An antibody Fv against a polyhydroxyalkanoic acid synthase

The starting design is an antibody Fv whose VH and VL loops sit against a largely helical surface of polyhydroxyalkanoic acid synthase from Ignavibacteriota, possibly a single domain of that protein. Every structure here, like every gain, loss or unchanged result, is computed rather than measured.

Target sequence: MSRIKKQFQTKYKADELKNWVSAELLPNPMLSQAINQAAWNGYDLFLDTKIGKGNIIIRDYLVDIDFELNFIGSMASKTIEDTLDQEFKKLESKK

Starting design: VH: EVKLLESGGGLVKPGGSLKLSCTASGISSDDNVMSWVRQIPEKRLEWVASIVLVGATLYPDSVAGRFTISRDNVRNILYLQMSSLRSEDTALYYCARIKDFKYWGQGTLVTVSS VL: DIVMTQAAFSNPVTLGTSASISCRSTKSALSDDGILLFYWYLQKPGQSPQLLIYQASNRASGVPNRFSSSGSGTDFTLRISRVEAEDVGVYYCAQLSPESATFGGGTKLEIK

Predicted complex (target, then binder):
């Protein structure tokens, strides 16, 4: 199984990042069409998806993604990583 | 049940282009990876493209950059756009549901010849 | 790159006897989940391929129990007990990975 482990340094505090994840990252069409369950516990987000499962952990200035891909997700792993990189680049370019 | 029907094959000259279609019924979009597989009659089978639910596409080196797989999830149609066609692309083209390659269409013949 | 090798022809068989078809792969079909992503297909004359065995050892729906498959990792064997005339065709092995799907060259089953 493929695994996506990525950390993104950002200029934003945890509350801003949580809002951004909910409003901008998860609605991305590449990601949103696959989600079965999304559950927040504070700043920790659990995702169960058609392509795998894992967590997004939010702290001040940091987003930590740890996601275990199933077989279908492994087929798409490069595309998923590129999508995440692009979304975080967009986040950091604001203001 | 699951039914797959390919169309769009025909005779084309080297360097030309052709777009294949595959209509599918009885398929849920949730689980589907759809693929194109080709076969020179009574010879080996060769995988040539796959498209995954989230829009990711995969190709072997033999067709990468020349073939593009796409799908219309509303109409449940799978496409294969072929360009820069060569004589070695001559084959019977099947669409298949990749889950275990259980469901295959009947194929559409592509002939690349002068 | 994964290469799957089959002999092009089986030894010709007498109806009612057993046949075996072998397939060898350069890379293990064992996934991280412990599932063998290995498959057998029969292509009868003039038809599209039909699935016989999925995930190394499971018969597809409608396949008679005289078909069985065994193997581990890189070496697989399809066995046909009591060969019938309808079993004539080309048998393909296949292996699925996240990056590709690979087919063997096919083994033609011939009746004496």
């Amino acid at each position: 199984m493929s695994r996506i482990k990525k950390q993104f340094q950002t200029k934003y505090k945890a509350d801003e990042l949580k809002n951004w994840v909910s409003a901008e990252l998860l609605p991305n069409p590449m990601l949103s069409q696959a989600i079965n369950q999304a559950a927040w516990n504070g700043y920790d987000l659990f995702l169960d998806t058609k392509i795998g499962k894992g967590n997004i952990i939010i702290r001040d200035y940091l987003v930590d993604i740890d996601f275990e891909l199933n077989f279908i997700g492994s087929m798409a792993s490069k595309t998923i990583e590129d999508t995440l990189d692009q979304e975080f680049k967009k986040l950091e370019s604001k203001k | 049940e699951v039914k797959l029907l390919e169309s769009g094959g025909g005779l084309v000259k080297p360097g030309g282009s052709l777009k294949l279609s595959c209509t599918a019924s009885g398929i849920s979009s949730d689980d589907n990876v759809m693929s194109w597989v080709r076969q020179i009659p009574e010879k080996r089978l060769e995988w040539v493209a796959s498209i995954v639910l989230v829009g990711a596409t995969l190709y072997p080196d033999s067709v990468a950059g020349r073939f593009t797989i796409s799908r219309d999830n509303v109409r449940n149609i799978l496409y294969l756009q072929m360009s820069s066609l060569r004589s070695e692309d001559t084959a019977l083209y099947y669409c298949a549901r990749i889950k275990d390659f259980k469901y295959w269409g009947q194929g559409t013949l592509v002939t690349v010849s002068s | 790159d994964i290469v799957m090798t089959q002999a092009a022809f089986s030894n010709p068989v007498t109806l009612g006897t057993s046949a075996s078809i072998s397939c060898r792969s350069t890379k293990s079909a064992l996934s991280d989940d412990g599932i063998l992503l290995f498959y057998w297909y029969l292509q009868k004359p003039g038809q599209s391929p039909q699935l016989l065995i999925y995930q190394a050892s499971n018969r597809a729906s409608g396949v008679p129990n005289r078909f069985s498959s065994s193997g581990s990792g890189t070496d697989f064997t399809l066995r046909i007990s009591r060969v019938e005339a309808e079993d004539v065709g080309v048998y393909y092995c296949a292996q699925l990975s996240p990056e590709s799907a690979t087919f063997g060259g096919g083994t033609k089953l011939e009746i004496k």

Numbering is sequential along each chain, and binder residues are marked VH or VL. VH Val33, Val52 and Leu58 gather around target Met75, while VL Leu37 and Leu96 meet target Phe71 and VL Pro98 touches both. VH Leu53 lies against target Lys50, VH Val54 against target Met30, and VH Ala56 against target Ala76 and Thr79. VL Asp32 and Asp33 sit beside target Met1. Each step modifies the parent sequence, meaning the best design so far, and is compared with it.

Would glycine in place of VL Leu96 help or hurt the predicted interaction with the target? It would hurt badly. The leucine rests against target Phe71, and without it the binder cannot be placed reliably. Glycine removes a hydrophobic side chain and loosens the backbone, and either could undermine CDR-L3. The parent sequence stays.

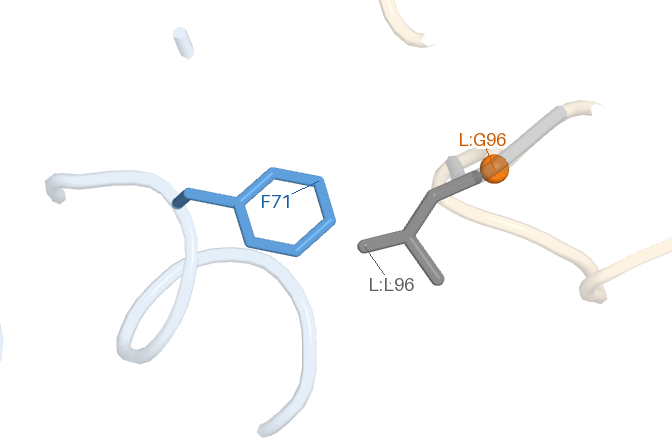
Glycine in place of VL Leu96, overlaid on the parent pose near target Phe71, with the old side chain gray, the new residue orange and the target blue. Each close-up shows one of several predicted models, with close polar atoms joined by dashes; the text counts only contacts that most of the models share.

Do serine in place of VH Val54 and leucine in place of VL Asp32 render the binder less effective in the model? Yes, far less effective, with no dependable binding position. Serine offers little to replace valine's nonpolar contact with target Met30, and a leucine side chain cannot make aspartate's hydrogen bond to the backbone of target Met1. Either loss might be responsible, and neither substitution is kept.

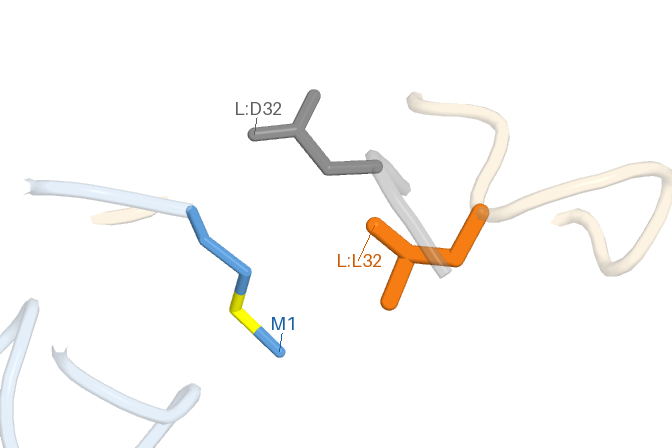
Leucine in place of VL Asp32, overlaid on the parent pose beside target Met1.

What is the expected affinity change with tyrosine in place of VH Val54 and alanine in place of VL Leu96? A large decrease. The parent's valine meets target Met30 and its leucine meets target Phe71, but the variant's contacts are uncertain. Shortening VL Leu96 again accompanies a loss, although the bulky tyrosine may contribute. Both are dropped.

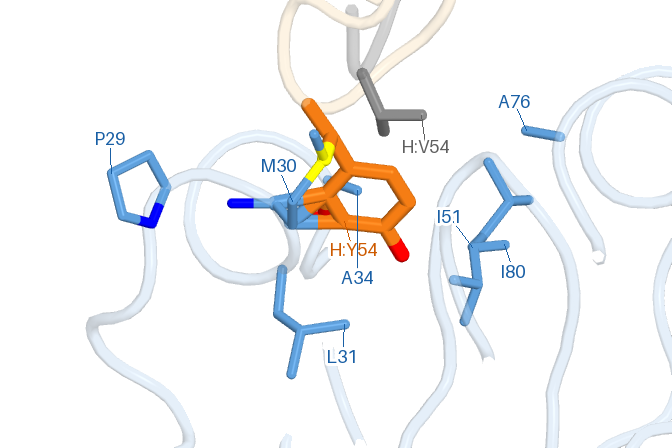
Tyrosine in place of VH Val54, among target residues including Pro29, Met30 and Ile51.

Is a variant with threonine in place of VH Ser50 and glutamate in place of VH Val52 expected to keep, gain or lose binding? It is likely to lose a great deal. The serine only grazes target Met75, whereas the valine sits firmly against it. Burying a charge beside that methionine is a plausible cost, but no reliable complex emerges and threonine's share is unknown. The parent sequence stands.

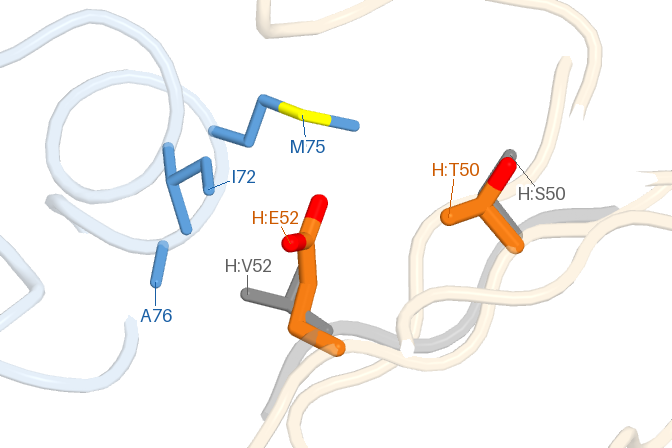
Glutamate in place of VH Val52 and threonine in place of VH Ser50, overlaid on the parent pose near target Ile72, Met75 and Ala76.

Would arginine in place of VH Gly55 and glutamate in place of VH Lys102 help or hurt the modelled interaction? They would help, and both enter the parent sequence. The glycine has no lasting target contact, while the arginine lies along target Met30 and Thr79 and hydrogen-bonds to Thr83. Its long hydrocarbon stem and polar tip seem well suited to this mixed surface.

Nearby, VH Leu53 trades target Lys50 for Met30, Ile51 and Ile72, and VH Val54 loses its contact with target Met30. VH position 102 has no steady contact before or after. The arginine is therefore the more visible explanation, though the two effects are not separated.

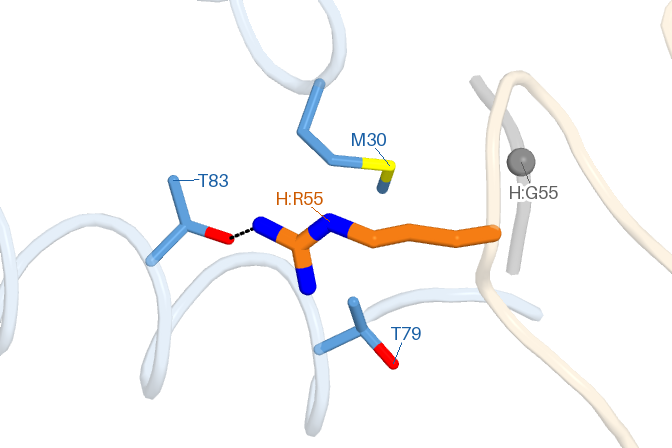
Arginine in place of VH Gly55, with target Met30, Thr79 and Thr83.

Do tyrosine in place of VH Val54 and glutamine in place of VL Pro98 weaken predicted binding? Yes, severely, and the binder's position becomes uncertain. In the parent, the valine now touches target Pro29, and the proline meets target Phe71, Ser74 and Met75. Flexible, polar glutamine may spoil that compact fit, or tyrosine may crowd its own site. Neither is carried forward.

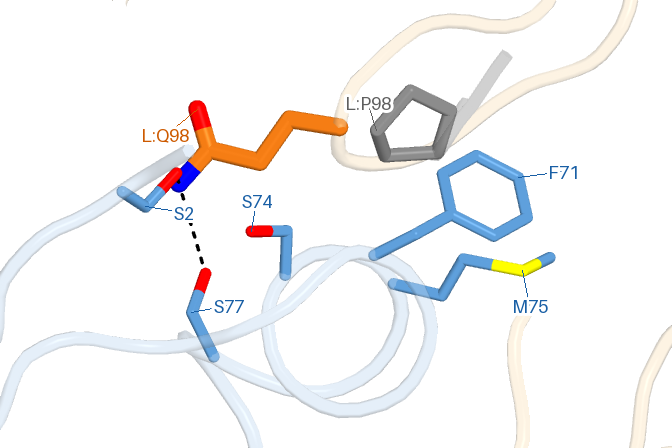
Glutamine in place of VL Pro98, with target residues including Phe71, Ser74 and Met75.

What affinity change is expected from leucine in place of both VH Val52 and VL Asp32? A steep decrease, so the pair is discarded. The valine fits against target Met75 and Ala76, and the aspartate against target Met1. No trustworthy arrangement is found for the variant. Leucine may be too large for the first site or too nonpolar for the second.

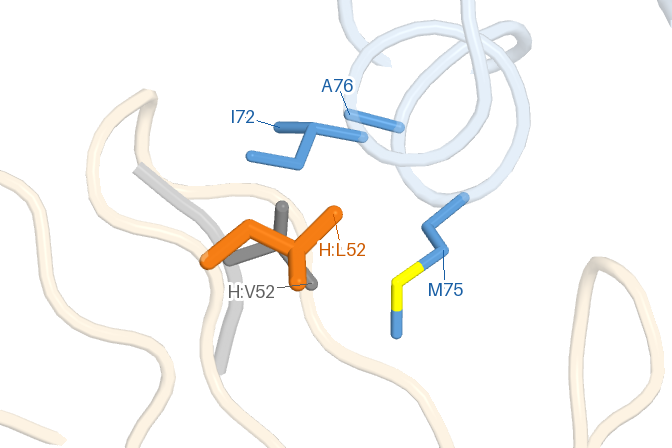
Leucine in place of VH Val52, overlaid on the parent pose near target Ile72, Met75 and Ala76.

With isoleucine in place of VL Asp33 and phenylalanine in place of VL Ser97, should we expect binding to be kept, gained or lost? Much is likely to be lost, and the parent sequence is retained. The original residues only brush target Met1 and Phe71, respectively, and the variant has no convincing placement. Such light contacts do not explain so large a loss.

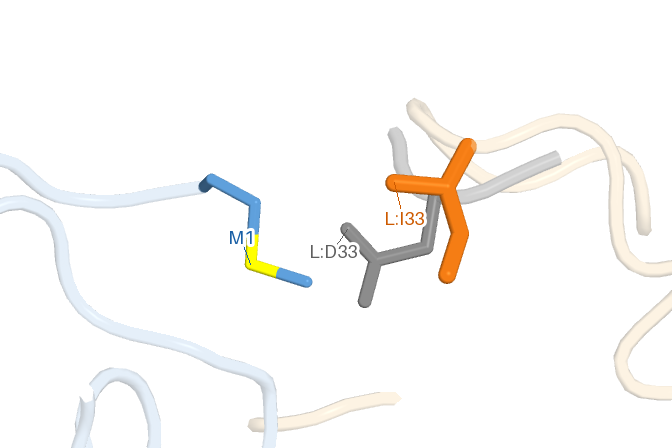
Isoleucine in place of VL Asp33, overlaid on the parent pose beside target Met1.

Would methionine in place of VH Val52 and phenylalanine in place of VL Leu37 help or hurt the computed interaction? They would hurt greatly. The valine contacts target Met75 and Ala76, and the leucine contacts target Phe71. Both replacements are hydrophobic, yet the complex no longer takes a clear form, suggesting that at least one site has little spare room. Both are set aside.

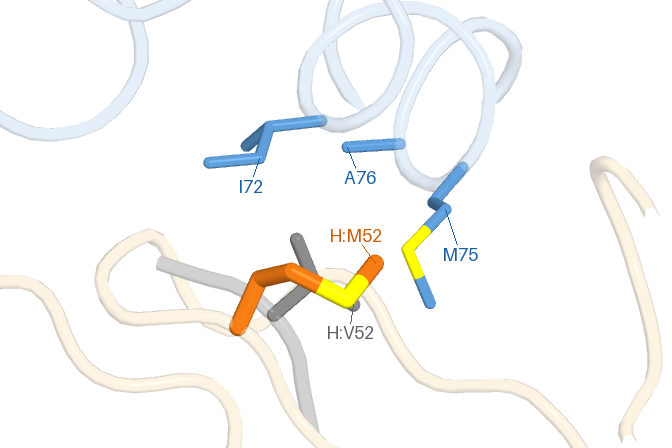
Methionine in place of VH Val52, overlaid on the parent pose near target Ile72, Met75 and Ala76.

Do phenylalanine in place of VH Val33 and valine in place of VH Leu58 render the binder less effective? Yes, it is predicted to be less effective, and neither is kept. VH position 33 exchanges target Met75 for Ile72, while the shorter residue at VH position 58 still reaches Met75. VH Val54 regains target Met30, but a looser enclosure of Met75 may outweigh that gain.

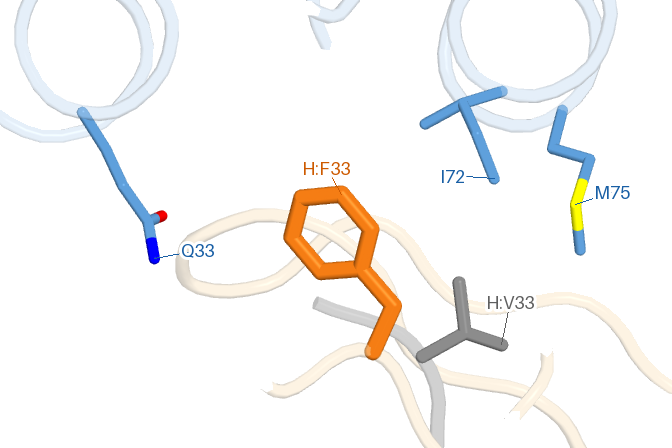
Phenylalanine in place of VH Val33, with target Gln33, Ile72 and Met75.

What is the expected affinity change with phenylalanine in place of VL Ala101? None to speak of. The alanine has no persistent target contact, whereas the aromatic ring reaches target Met75. Several binder residues already surround that methionine, so another may add little. The parent sequence keeps its alanine.

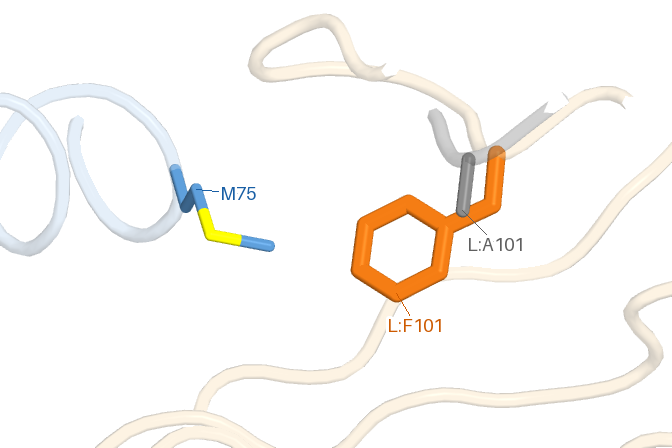
Phenylalanine in place of VL Ala101, with target Met75.

Is the variant with glutamate in place of VL Asp33 expected to keep, gain or lose binding? It is likely to keep it. Aspartate skims target Met1, while the longer glutamate meets target Asn70 and hydrogen-bonds to the backbone of Phe71. The new bond may only repay the cost of displacing water. The parent sequence is unchanged.

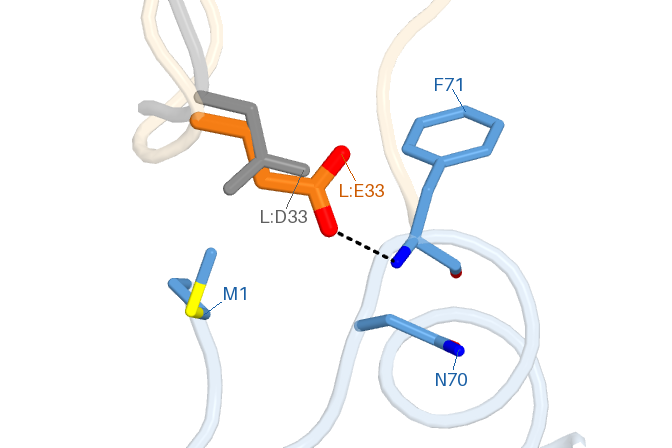
Glutamate in place of VL Asp33, with target Met1, Asn70 and Phe71.

Would tryptophan in place of VL Asp33 and phenylalanine in place of VL Pro98 help or hurt predicted binding? They would hurt it sharply, leaving no reliable pose, and both are dropped. The aspartate has only a glancing contact with target Met1, but the proline nestles among target Phe71, Ser74 and Met75. Losing its rigid ring could reshape CDR-L3, and either aromatic group could be too bulky.

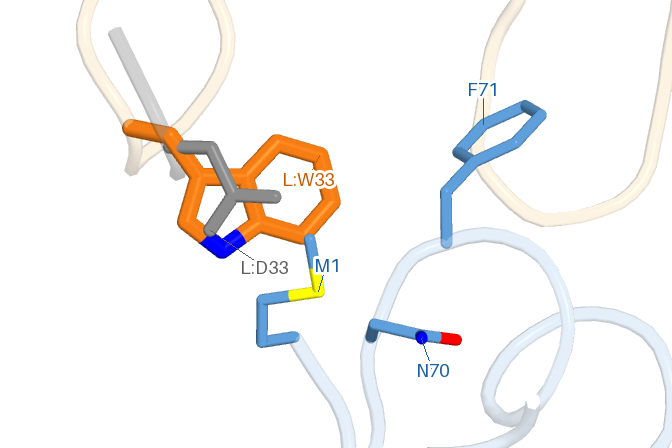
Tryptophan in place of VL Asp33, overlaid on the parent pose near target Met1, Asn70 and Phe71.

Do isoleucine in place of VH Val33 and asparagine in place of VH Ala56 make the modelled binder less effective? Yes, much less, and the parent sequence stays. The valine adjoins target Met75, and the alanine's methyl group lies against target Ala76 and Thr79. Both substitutions add bulk where the fit may already be tight, though the variant's placement is too uncertain to confirm a clash.

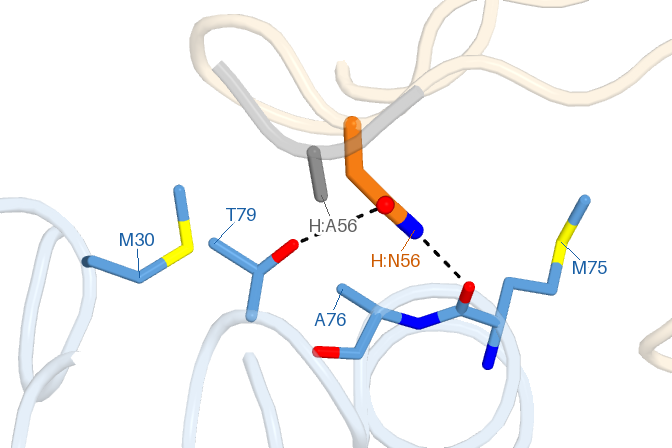
Asparagine in place of VH Ala56, with target Met30, Met75, Ala76 and Thr79.

What is the expected affinity change with leucine in place of VH Asn32? An increase, and the leucine joins the parent sequence. Asparagine hydrogen-bonds to target Gln33, whereas leucine lies against target Gln33, Lys50 and Ile72. The backbone of VH Val54 gains a hydrogen bond to target Gln33, and VH Leu53 releases target Ile72. The benefit plausibly comes from covering more nonpolar surface, including the stems of glutamine and lysine, while the glutamine still finds a polar partner.

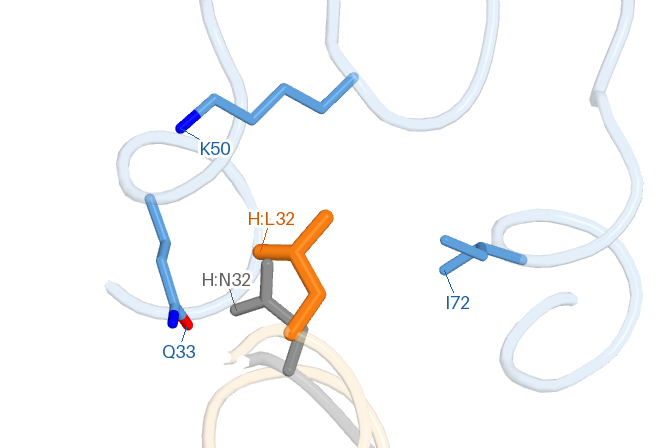
Leucine in place of VH Asn32, with target Gln33, Lys50 and Ile72.

Should a variant with leucine in place of VH Val54 and valine in place of VL Asp33 keep, gain or lose binding? It is predicted to lose heavily, with no settled position on the target. VH Val54 now touches target Pro29 and Met30 besides making its backbone hydrogen bond, and a longer side chain might disturb that arrangement. VL Asp33 only grazes target Asn70 and Phe71, but its charge may matter. Neither substitution is retained.

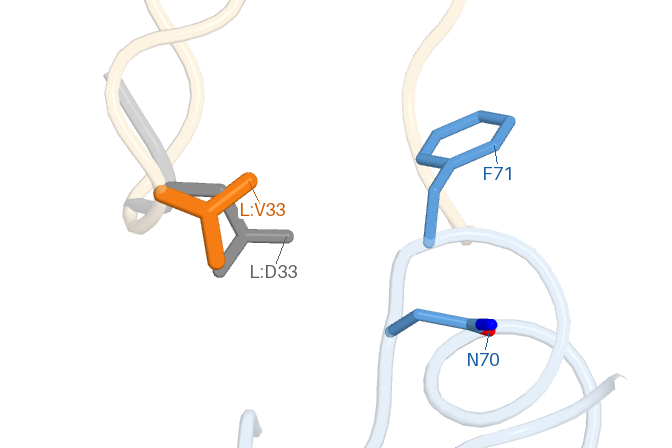
Valine in place of VL Asp33, overlaid on the parent pose near target Asn70 and Phe71.

Would glutamate in place of both VH Ile98 and VL Asp33 help or hurt the predicted interaction? It would help, and both are kept. VH position 98 goes from a faint contact with target Met75 to no steady contact, while VL position 33 moves from brushing target Asn70 and Phe71 to resting against Met1. These contacts do not readily explain the gain. The VL substitution alone is neutral in an earlier parent, which hints at a role for VH Glu98 or the combination without establishing either.

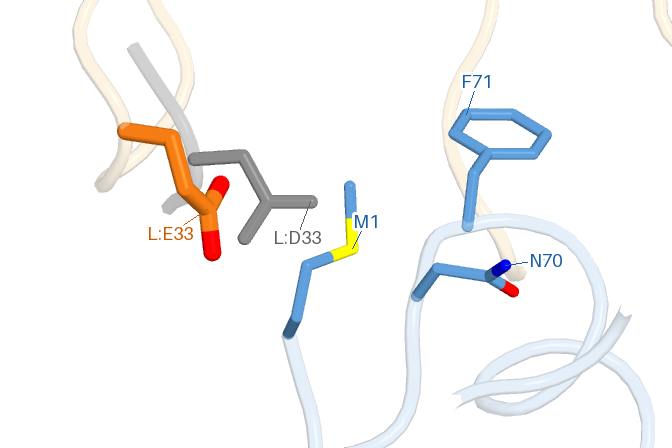
Glutamate in place of VL Asp33, shown with target Met1, Asn70 and Phe71.

That step gives the best design overall: VH: EVKLLESGGGLVKPGGSLKLSCTASGISSDDLVMSWVRQIPEKRLEWVASIVLVRATLYPDSVAGRFTISRDNVRNILYLQMSSLRSEDTALYYCAREKDFEYWGQGTLVTVSS VL: DIVMTQAAFSNPVTLGTSASISCRSTKSALSDEGILLFYWYLQKPGQSPQLLIYQASNRASGVPNRFSSSGSGTDFTLRISRVEAEDVGVYYCAQLSPESATFGGGTKLEIK

It carries VH Leu32, Arg55, Glu98 and Glu102 together with VL Glu33. It is predicted to bind far better than the starting design, and its interface is modelled with confidence.

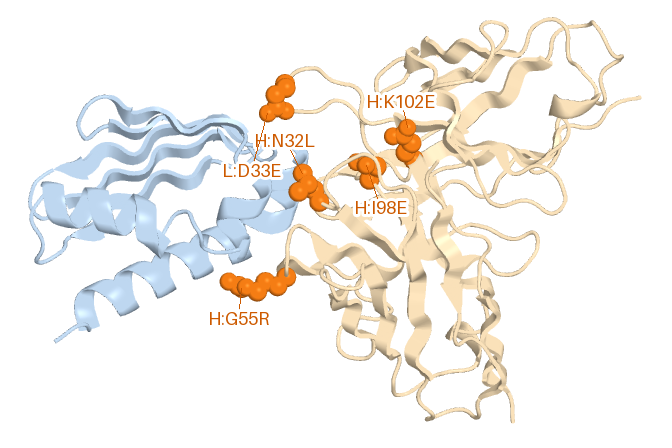
The whole final complex, with the target pale blue, the binder pale orange and the side chains that differ from the start as orange spheres.

Against this target, the predictions favor a closely fitted hydrophobic surface around Phe71, Ile72 and Met75. VH Val33, Val52 and Leu58 and VL Leu37 and Pro98 supply it, joined by VH Lys99, with the small VH Ala56 alongside. VL Leu96 is also worth preserving: although it is not among the final design's main contacts, glycine there is very costly.

Around that core, the predictions favor leucine at VH position 32 and the aliphatic VH Leu53 and Val54 near target Met30. Charged residues find partners here too, with VH Arg55 hydrogen-bonding to target Thr83 and VH Asp30 forming a salt bridge with target Lys50. Near target Met1, the favored designs retain acidic residues at VL positions 32 and 33.

The predictions discourage adding bulk or charge at VH position 52, enlarging VH Val33, VH Ala56 or VL Leu37, replacing VH Val54 or VL Pro98, and making the acidic VL pair hydrophobic. These cautions come from paired substitutions, so each is tentative on its own. An extra contact does not guarantee better predicted binding, and the favored designs leave the snug core largely intact while extending the interface around it.